Scientist: The target is a KTSC domain-containing protein from the Bacteroidota/Chlorobiota group: MRIINSFIKENIKVTIFDFDLKYVIKFEFGSLEQTYKVDKLEFTNHLDLEEKIDQNFIKSVNKRFDRMSKDLSCLYM

The starting nanobody, numbered sequentially along its chain, is: QLQLVESGGGLVQAGGSMRLSCAASRNVADDLVGWHRQAPGKQRELVAKILEGSTSYADSVKGRFTISRDNTKNTVYLQMNSLKVEDTAVYYCAAFVVRELRLYWGQGTQVTVSS

Structure prediction before any mutation:
């Protein structure tokens, strides 16, 4: 698995990996992670994929991290 | 950085009531806030917690204690009614800050219930 690109958007670290016939996209916020695997053939290249990771998509990822954070809090209290 | 300061503890007679306050140094409206207590020689235990509008209580205090919050004052309360000698403990406020993924603790306030 090879890192193609990594960047930060709205305090989320986004890493795109090249793995066989798939792109792997990892979103990181502290101790939380979300990972998606997409078929390379559905995209022109990794820049095409990165363009589709727009503000609305990041907003959805953040909303899910908020829910995950609240779930995680129950392990602490 | 979040600071939590408990107040309202002291000496109270069994059957009495007392309200504890936890003042947060900033807004915690979206965070999980809870009250814990530790009696001498015992492990610290969760007493009550509040996240959004949802509350939860330890079985030993259900029906007697009520957790609430006033977000305009960044303050969380624990109303303790029908107090028993076994409620004697140091009471700690804790907050899990969702956007930081971090747990913060206050320094505690002593509650002593005499018979």
């Amino acid at each position: 698995m090879r890192i193609i690109n990594s960047f930060i958007k709205e305090n989320i670290k986004v890493t795109i990996f090249d793995f066989d016939l798939k792109y792997v996209i990892k979103f990181e916020f502290g101790s939380l992670e979300q990972t998606y695997k997409v078929d390379k053939l559905e995209f022109t290249n990794h820049l095409d994929l990165e363009e589709k990771i727009d503000q609305n998509f990041i907003k959805s990822v953040n909303k899910r991290f908020d829910r995950m954070s609240k779930d995680l809090s129950c392990l602490y209290m | 950085q979040l600071q939590l300061v408990e107040s309202g503890g002291g000496l109270v007679q069994a059957g009495g009531s007392m309200r504890l306050s936890c003042a947060a140094s900033r807004n915690v409206a979206d965070d999980l806030v809870g009250w814990h207590r530790q009696a001498p020689g015992k492990q610290r235990e969760l007493v009550a917690k509040i996240l959004e509008g949802s509350t939860s209580y330890a079985d030993s205090v259900k029906g007697r204690f009520t957790i609430s919050r006033d977000n305009t004052k960044n303050t969380v309360y624990l109303q303790m009614n029908s107090l028993k000698v076994e409620d004697t403990a140091v009471y700690y406020c804790a907050a899990f800050v969702v956007r930081e993924l971090r747990l913060y603790w206050g320094q505690g306030t002593q509650v002593t219930v005499s018979s």

Every structure and binding effect discussed here is computed rather than measured.

What happens with G34D and K49R?

Colleague: Predicted affinity falls sharply. The binder's Gly34, in CDR1, grazes target Met77, and its Lys49, in CDR2, hydrogen-bonds to that residue's backbone. The mutant has no reliable placement on the target. Aspartate may crowd a spot where glycine leaves room, though the arginine could also be responsible. The starting nanobody remains the working design.

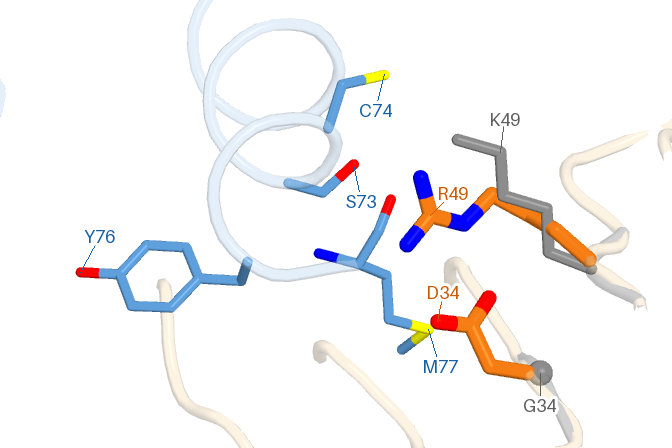
K49R and G34D are overlaid on the earlier pose near target Tyr76 and Met77, with old side chains gray, new ones orange and target residues blue. The close-ups each come from a single predicted structure, whose polar contacts are dashed; the description keeps to bonds found in a majority of the models.

Scientist: How about L32Q with L103F?

Colleague: Predicted affinity is essentially unchanged. In CDR1, Gln32 keeps leucine's contacts with target Ser73 and Met77 and adds a hydrogen bond to the Ser73 backbone. In CDR3, Phe103 reaches target Met77 as well as Tyr76. The binder's Val98 gains contact with target Asp66, while its Leu101 loses target Gly30. These shifts bring no clear net benefit, so neither replacement is kept.

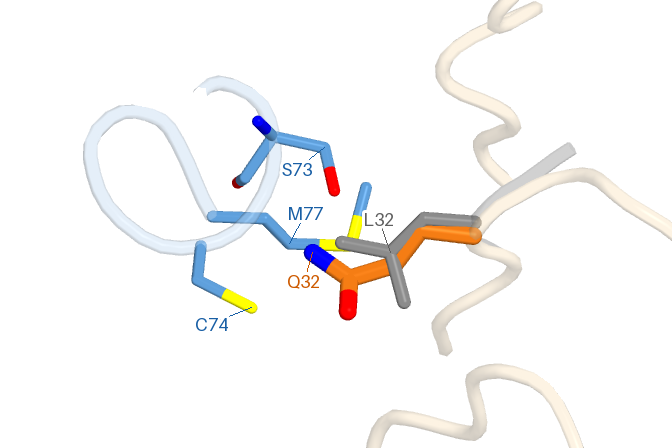
L32Q appears beside target Ser73, Cys74 and Met77.

Scientist: What do L51W and F96V do?

Colleague: Predicted affinity falls, and both are dropped. The binder's Leu51, in CDR2, rests against target Lys70, and its Phe96, in CDR3, covers Ser73 and Tyr76 on the target's helical face. The mutant's binding arrangement is uncertain. Valine may leave a gap where the ring sits, or tryptophan may be too bulky beside the lysine.

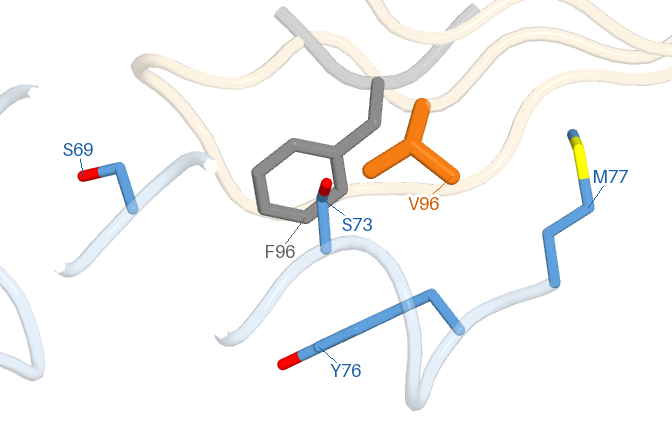
F96V is shown with target Ser69, Ser73, Tyr76 and Met77.

Scientist: And L32H with V98G?

Colleague: Predicted affinity rises, making this the working design. The binder's His32 retains contact with target Ser73 and Met77, reaches Cys74 and hydrogen-bonds to Ser73. A compact polar ring plausibly suits this partly polar patch. In CDR3, Gly98 gives up valine's backbone hydrogen bond to target Ser69 and its packing against Ser69 and Lys70, merely brushing Phe29 and Ser69. Target Met77 also trades contact with the binder's framework His36 for CDR3's Phe96. The histidine looks the likelier contributor, but the two effects are not separated.

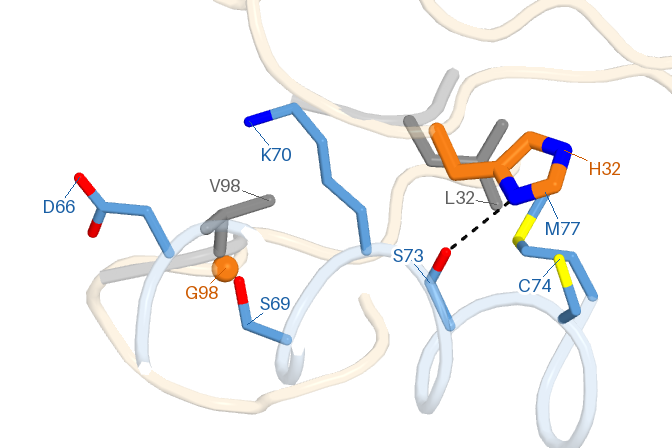
L32H and V98G are drawn with target Ser69, Lys70, Ser73, Cys74 and Met77.

Scientist: From there, what comes of D30Y and H32Y?

Colleague: A steep fall in predicted affinity, so neither stays. In CDR1, Asp30 only skims target Lys70, while His32 hydrogen-bonds to target Ser73. No dependable pose emerges for the mutant. Tyrosine may be too long for histidine's niche, and losing the acid near a lysine could add to the cost.

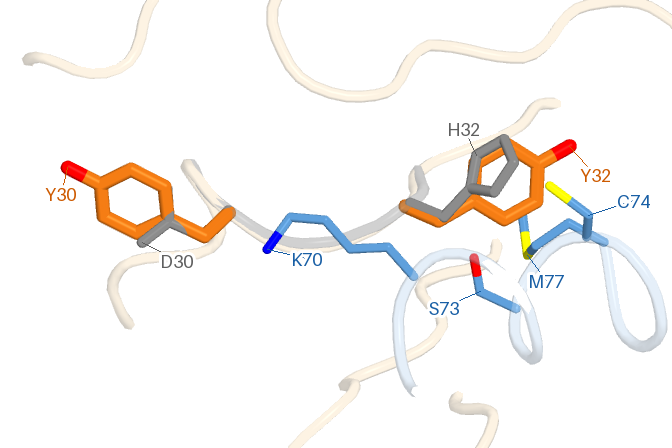
H32Y and D30Y are superimposed on the earlier pose beside target Lys70, Ser73, Cys74 and Met77.

Scientist: What about D30E and L101I?

Colleague: Predicted affinity falls. The binder's longer Glu30 forms a salt bridge with target Lys70, and its Arg99 gains contact with target Phe29 and hydrogen bonds to Asn62. However, CDR3's Ile101 exchanges leucine's site on target Phe29, Gly30, Leu32 and Ser69 for Ser31, Leu72 and Tyr76, and the binder's Ala94 loses target Met77. Isoleucine branches closer to the backbone, and the altered packing may outweigh the polar gains. The working design stands.

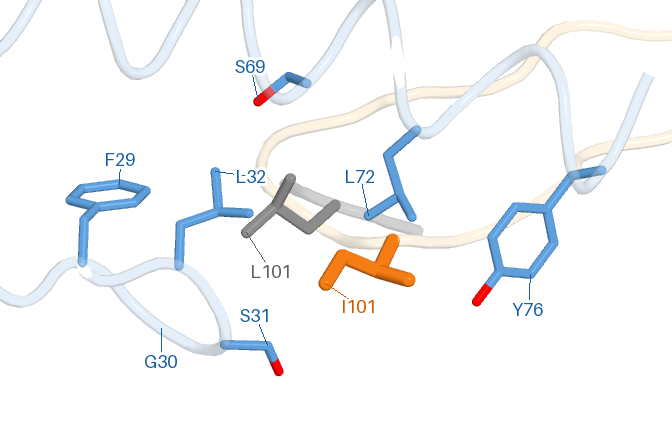
L101I is shown among target Phe29, Ser31, Leu32, Leu72 and Tyr76.

Scientist: Suppose D30Y is paired with F96M?

Colleague: Then predicted affinity falls a long way, and the pair is set aside. The working design's Phe96 spans target Ser73, Tyr76 and Met77, and flexible methionine may be a poor substitute for that flat ring. But the mutant's contacts are unresolved, and it also lacks the aspartate near target Lys70.

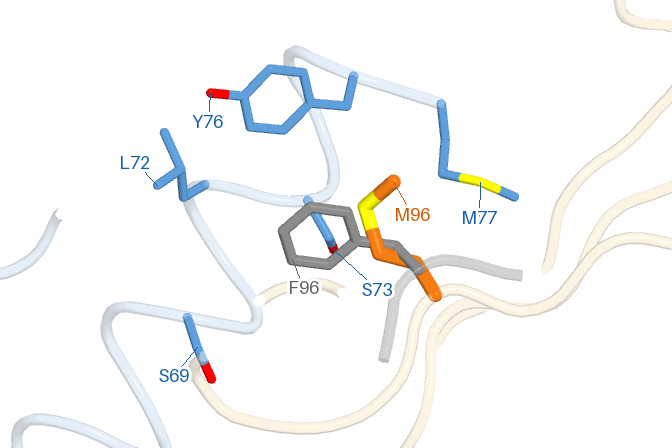
F96M appears with target Leu72, Ser73, Tyr76 and Met77.

Scientist: How do D30Q and E52V fare?

Colleague: Predicted affinity falls with these, so neither is retained. In the working design, CDR2's Glu52 forms salt bridges with target Arg67 and Lys70, whereas Val52 hardly reaches Lys70. The binder's Gln30 stays as marginal there as aspartate. Both replacements remove negative charge beside a basic patch, and the lost salt bridges are a plausible explanation.

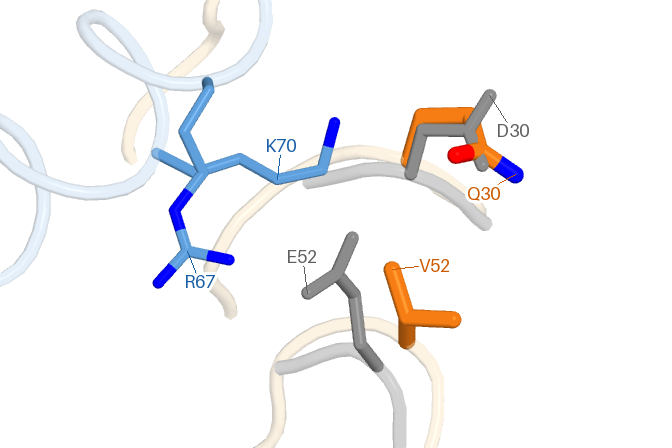
E52V and D30Q are drawn beside target Arg67 and Lys70.

Scientist: And L51D together with F96L?

Colleague: Predicted affinity falls heavily, leaving the working design in place. The mutant cannot be placed with confidence. Although aspartate could attract target Lys70, the binder's Leu51 may be useful because it packs along that lysine's hydrocarbon stem. The mutant's Leu96, meanwhile, is still hydrophobic but offers less surface than phenylalanine to target Ser73, Tyr76 and Met77.

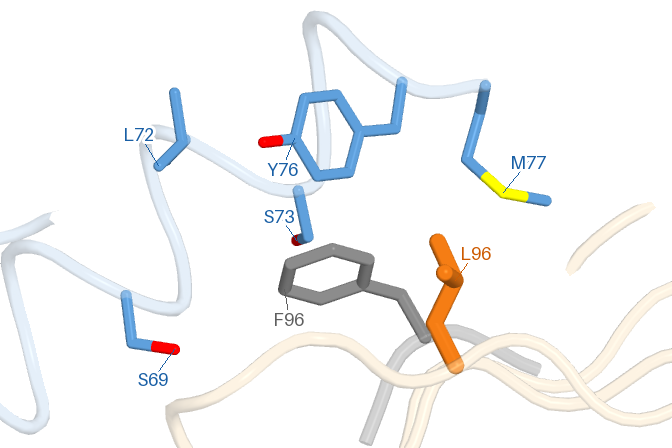
F96L is shown against target Leu72, Ser73, Tyr76 and Met77.

Scientist: What follows from D30W and L101N?

Colleague: A large fall in predicted affinity, and both are discarded. The binder's Leu101 nestles against target Phe29, Gly30, Leu32 and Ser69, a fairly nonpolar site that may poorly compensate asparagine for shedding water. Tryptophan also replaces the acid near target Lys70. With no trustworthy structure for the mutant, either could be at fault.

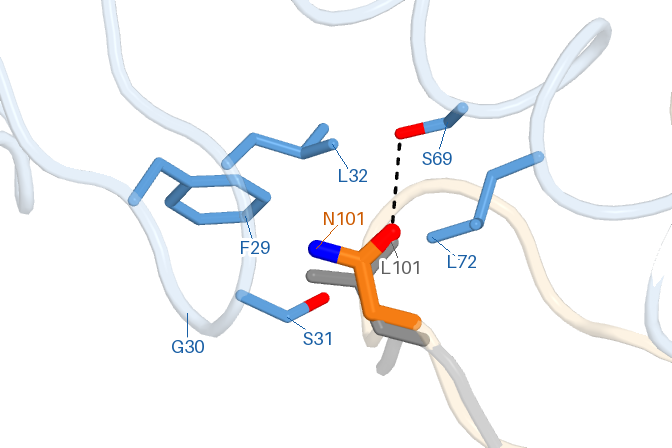
L101N appears among target Phe29, Gly30, Leu32 and Ser69.

Scientist: What is the result for K49L and A94Y?

Colleague: Predicted affinity falls far below that of the working design, which is kept. The binder's Lys49 and its Ala94, at the base of CDR3, both contact target Met77. The new contacts are unknown, but tyrosine is much larger than alanine and may take space the methionine needs.

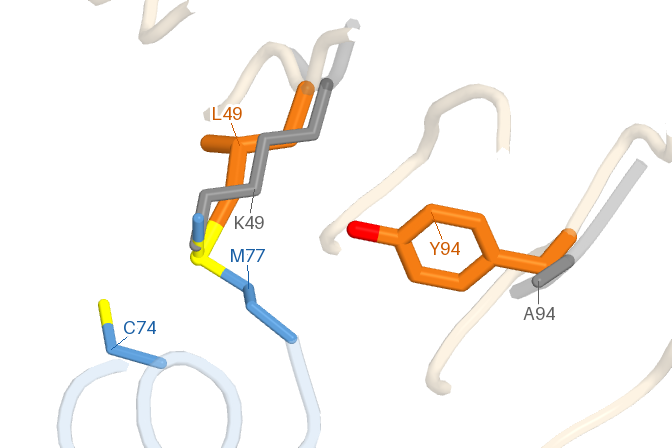
K49L and A94Y are drawn near target Cys74 and Met77.

Scientist: And K49Y with A94L, at the same positions?

Colleague: Again predicted affinity falls sharply, and neither is adopted. No convincing arrangement replaces the packing of lysine and alanine against target Met77. Both mutants enlarge the alanine and remove the lysine's charge, so crowding and loss of the lysine cannot be told apart.

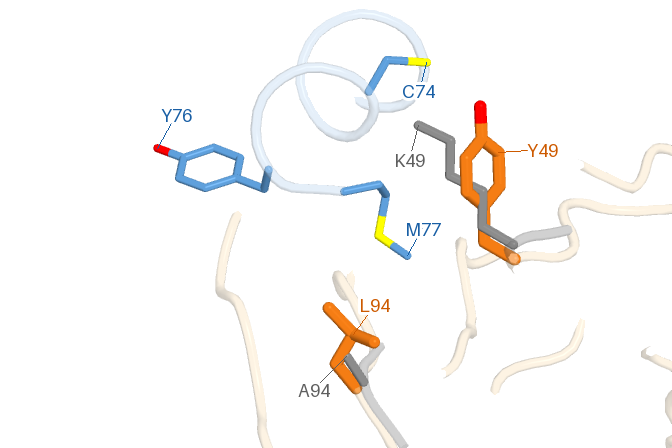
K49Y and A94L are shown with target Cys74, Tyr76 and Met77.

Scientist: How does L51V with R99S compare?

Colleague: Predicted affinity falls greatly, so nothing carries forward. In the working design, Leu51 leans on target Lys70, while CDR3's Arg99 only grazes target Phe29. Valine may be too short to preserve the packing, though the mutant's pose is unsettled and losing arginine's charge could matter too.

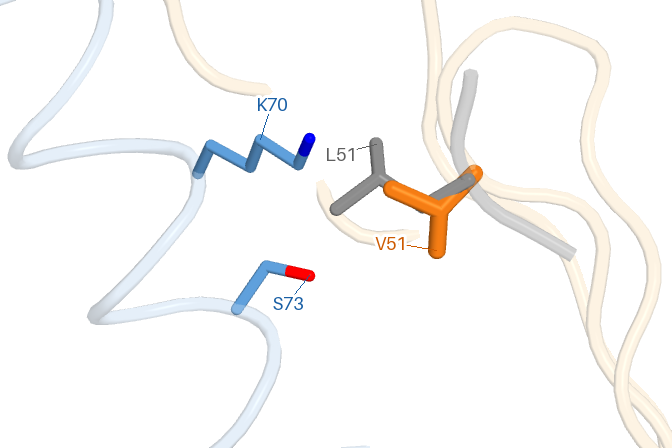
L51V appears beside target Lys70 and Ser73.

Scientist: What about G34E and L103Q?

Colleague: They bring a steep fall in predicted affinity and are left behind. The binder's Gly34 lies at the edge of target Met77, and its Leu103 lightly touches target Tyr76 and Met77. The mutant has no clear position on the target. Glutamate may introduce unwelcome bulk and charge, as aspartate might, while glutamine makes the neighborhood more polar.

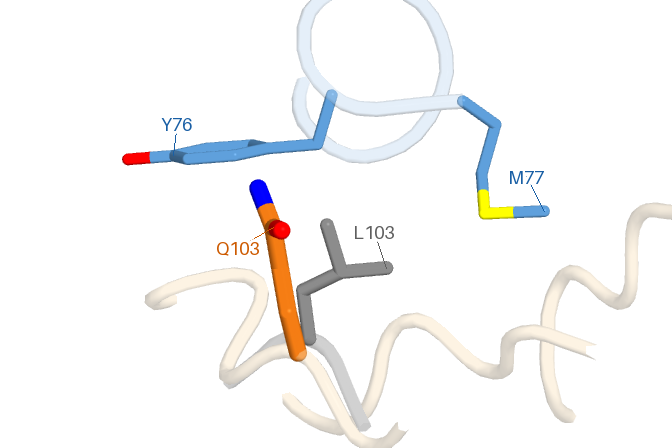
L103Q is laid onto the earlier pose near target Tyr76 and Met77.

Scientist: What is the effect of D30W with H32V?

Colleague: The fall in predicted affinity is large, so neither replacement is taken up. The working design's His32 sits against target Ser73, Cys74 and Met77, and its Asp30 is just within reach of target Lys70. Valine's side chain cannot supply histidine's hydrogen bond to Ser73, and tryptophan puts an uncharged bulky ring where the acid is. Either could matter, but the mutant's structure is too uncertain to say.

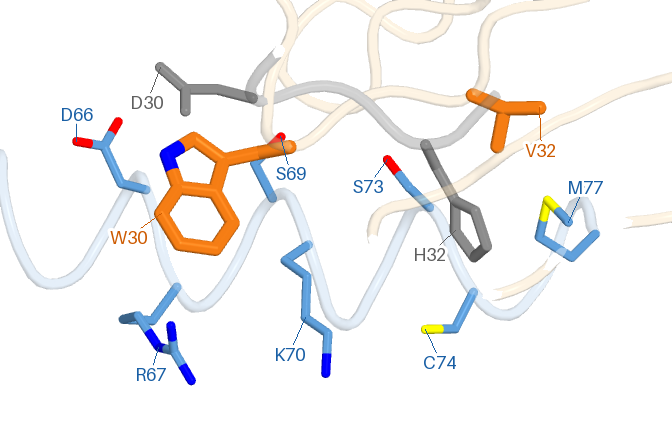
H32V and D30W are drawn with target Lys70, Ser73, Cys74 and Met77.

Scientist: And if L51V comes with L103Y?

Colleague: Predicted affinity falls by a wide margin, and the working design holds. What becomes of the binder's Leu51 contact with target Lys70, or Leu103's faint contact with target Tyr76 and Met77, is unclear. Both mutants carrying L51V fare badly, which casts suspicion on it without isolating it.

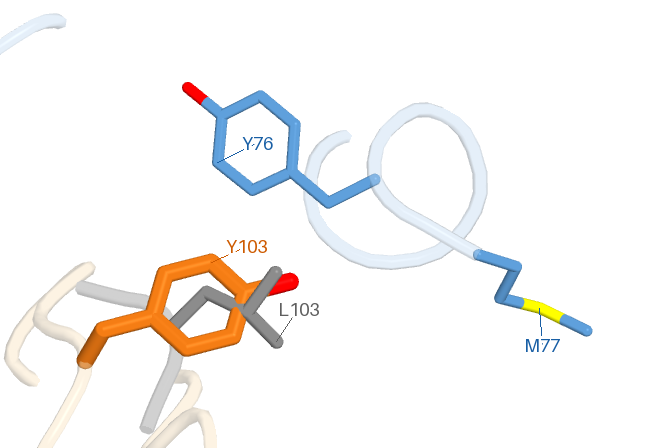
L103Y is shown beside target Tyr76 and Met77.

Scientist: What do F96W and G98V give?

Colleague: Predicted affinity rises sharply, and both enter the working design. The binder's Trp96 keeps phenylalanine's contacts with target Ser73, Tyr76 and Met77, extends to Leu72, and hydrogen-bonds to both the backbone and side chain of Ser69. Tryptophan offers a broader ring and an NH donor, which may suit a helical face that mixes nonpolar residues with serines.

Val98 restores the binder's starting residue, regaining the backbone hydrogen bond to target Ser69 and resting against Asp66 and Lys70. Being less flexible than glycine, it may also steady CDR3. The binder's Arg99 recovers its salt bridge with target Asp66, although its His32 loses target Cys74 and its Ala94 loses target Met77. Since the replacements arrive together, the gain belongs to the pair.

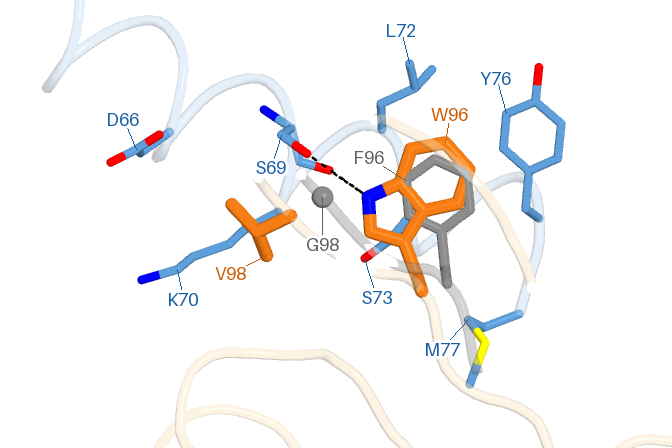
F96W and G98V appear with target Asp66, Ser69, Lys70, Leu72, Ser73, Tyr76 and Met77.

Scientist: Which design comes out best overall?

Colleague: That last mutant, with a confidently modelled interface and a predicted affinity far above the starting nanobody's. With valine back at position 98, it differs from the start only by L32H and F96W. Its sequence is: QLQLVESGGGLVQAGGSMRLSCAASRNVADDHVGWHRQAPGKQRELVAKILEGSTSYADSVKGRFTISRDNTKNTVYLQMNSLKVEDTAVYYCAAWVVRELRLYWGQGTQVTVSS

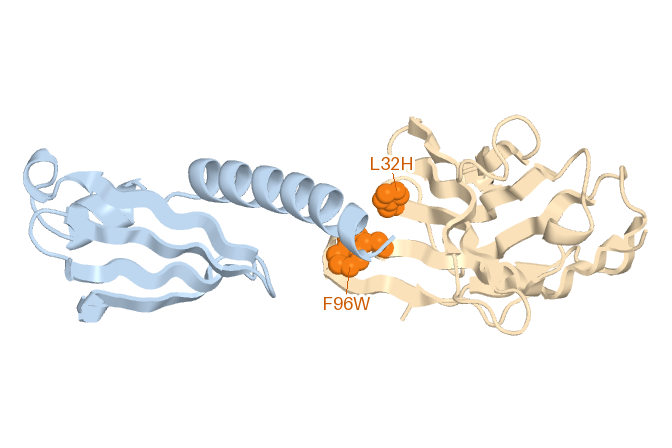
The whole final complex is shown with the target pale blue, the binder pale orange and the side chains introduced by L32H and F96W as orange spheres.

Scientist: So what does this target want from a binder?

Colleague: The predictions favor covering the target from Asp66 to Met77 with side chains that combine packing and hydrogen bonding. That means a broad aromatic ring at binder position 96, best as tryptophan accompanied by Val98, and a compact polar ring, histidine, at position 32 facing target Ser73. Around these, they favor the binder's Leu51 against target Lys70 and its Leu101 against target Phe29 and Leu32. Complementary charges complete the interface, with the binder's Glu52 meeting target Arg67 and Lys70, and its Arg99 meeting target Asp66.

On the binder, they disfavor nonaromatic residues at 96, tyrosine or valine at 32, reshaping the leucines at 51 and 101, and removing the acids at 30 and 52. Near target Met77, they favor keeping the binder's Lys49 and leaving its Gly34 and Ala94 small. Every mutant carries two replacements, so each preference for a single position remains an inference.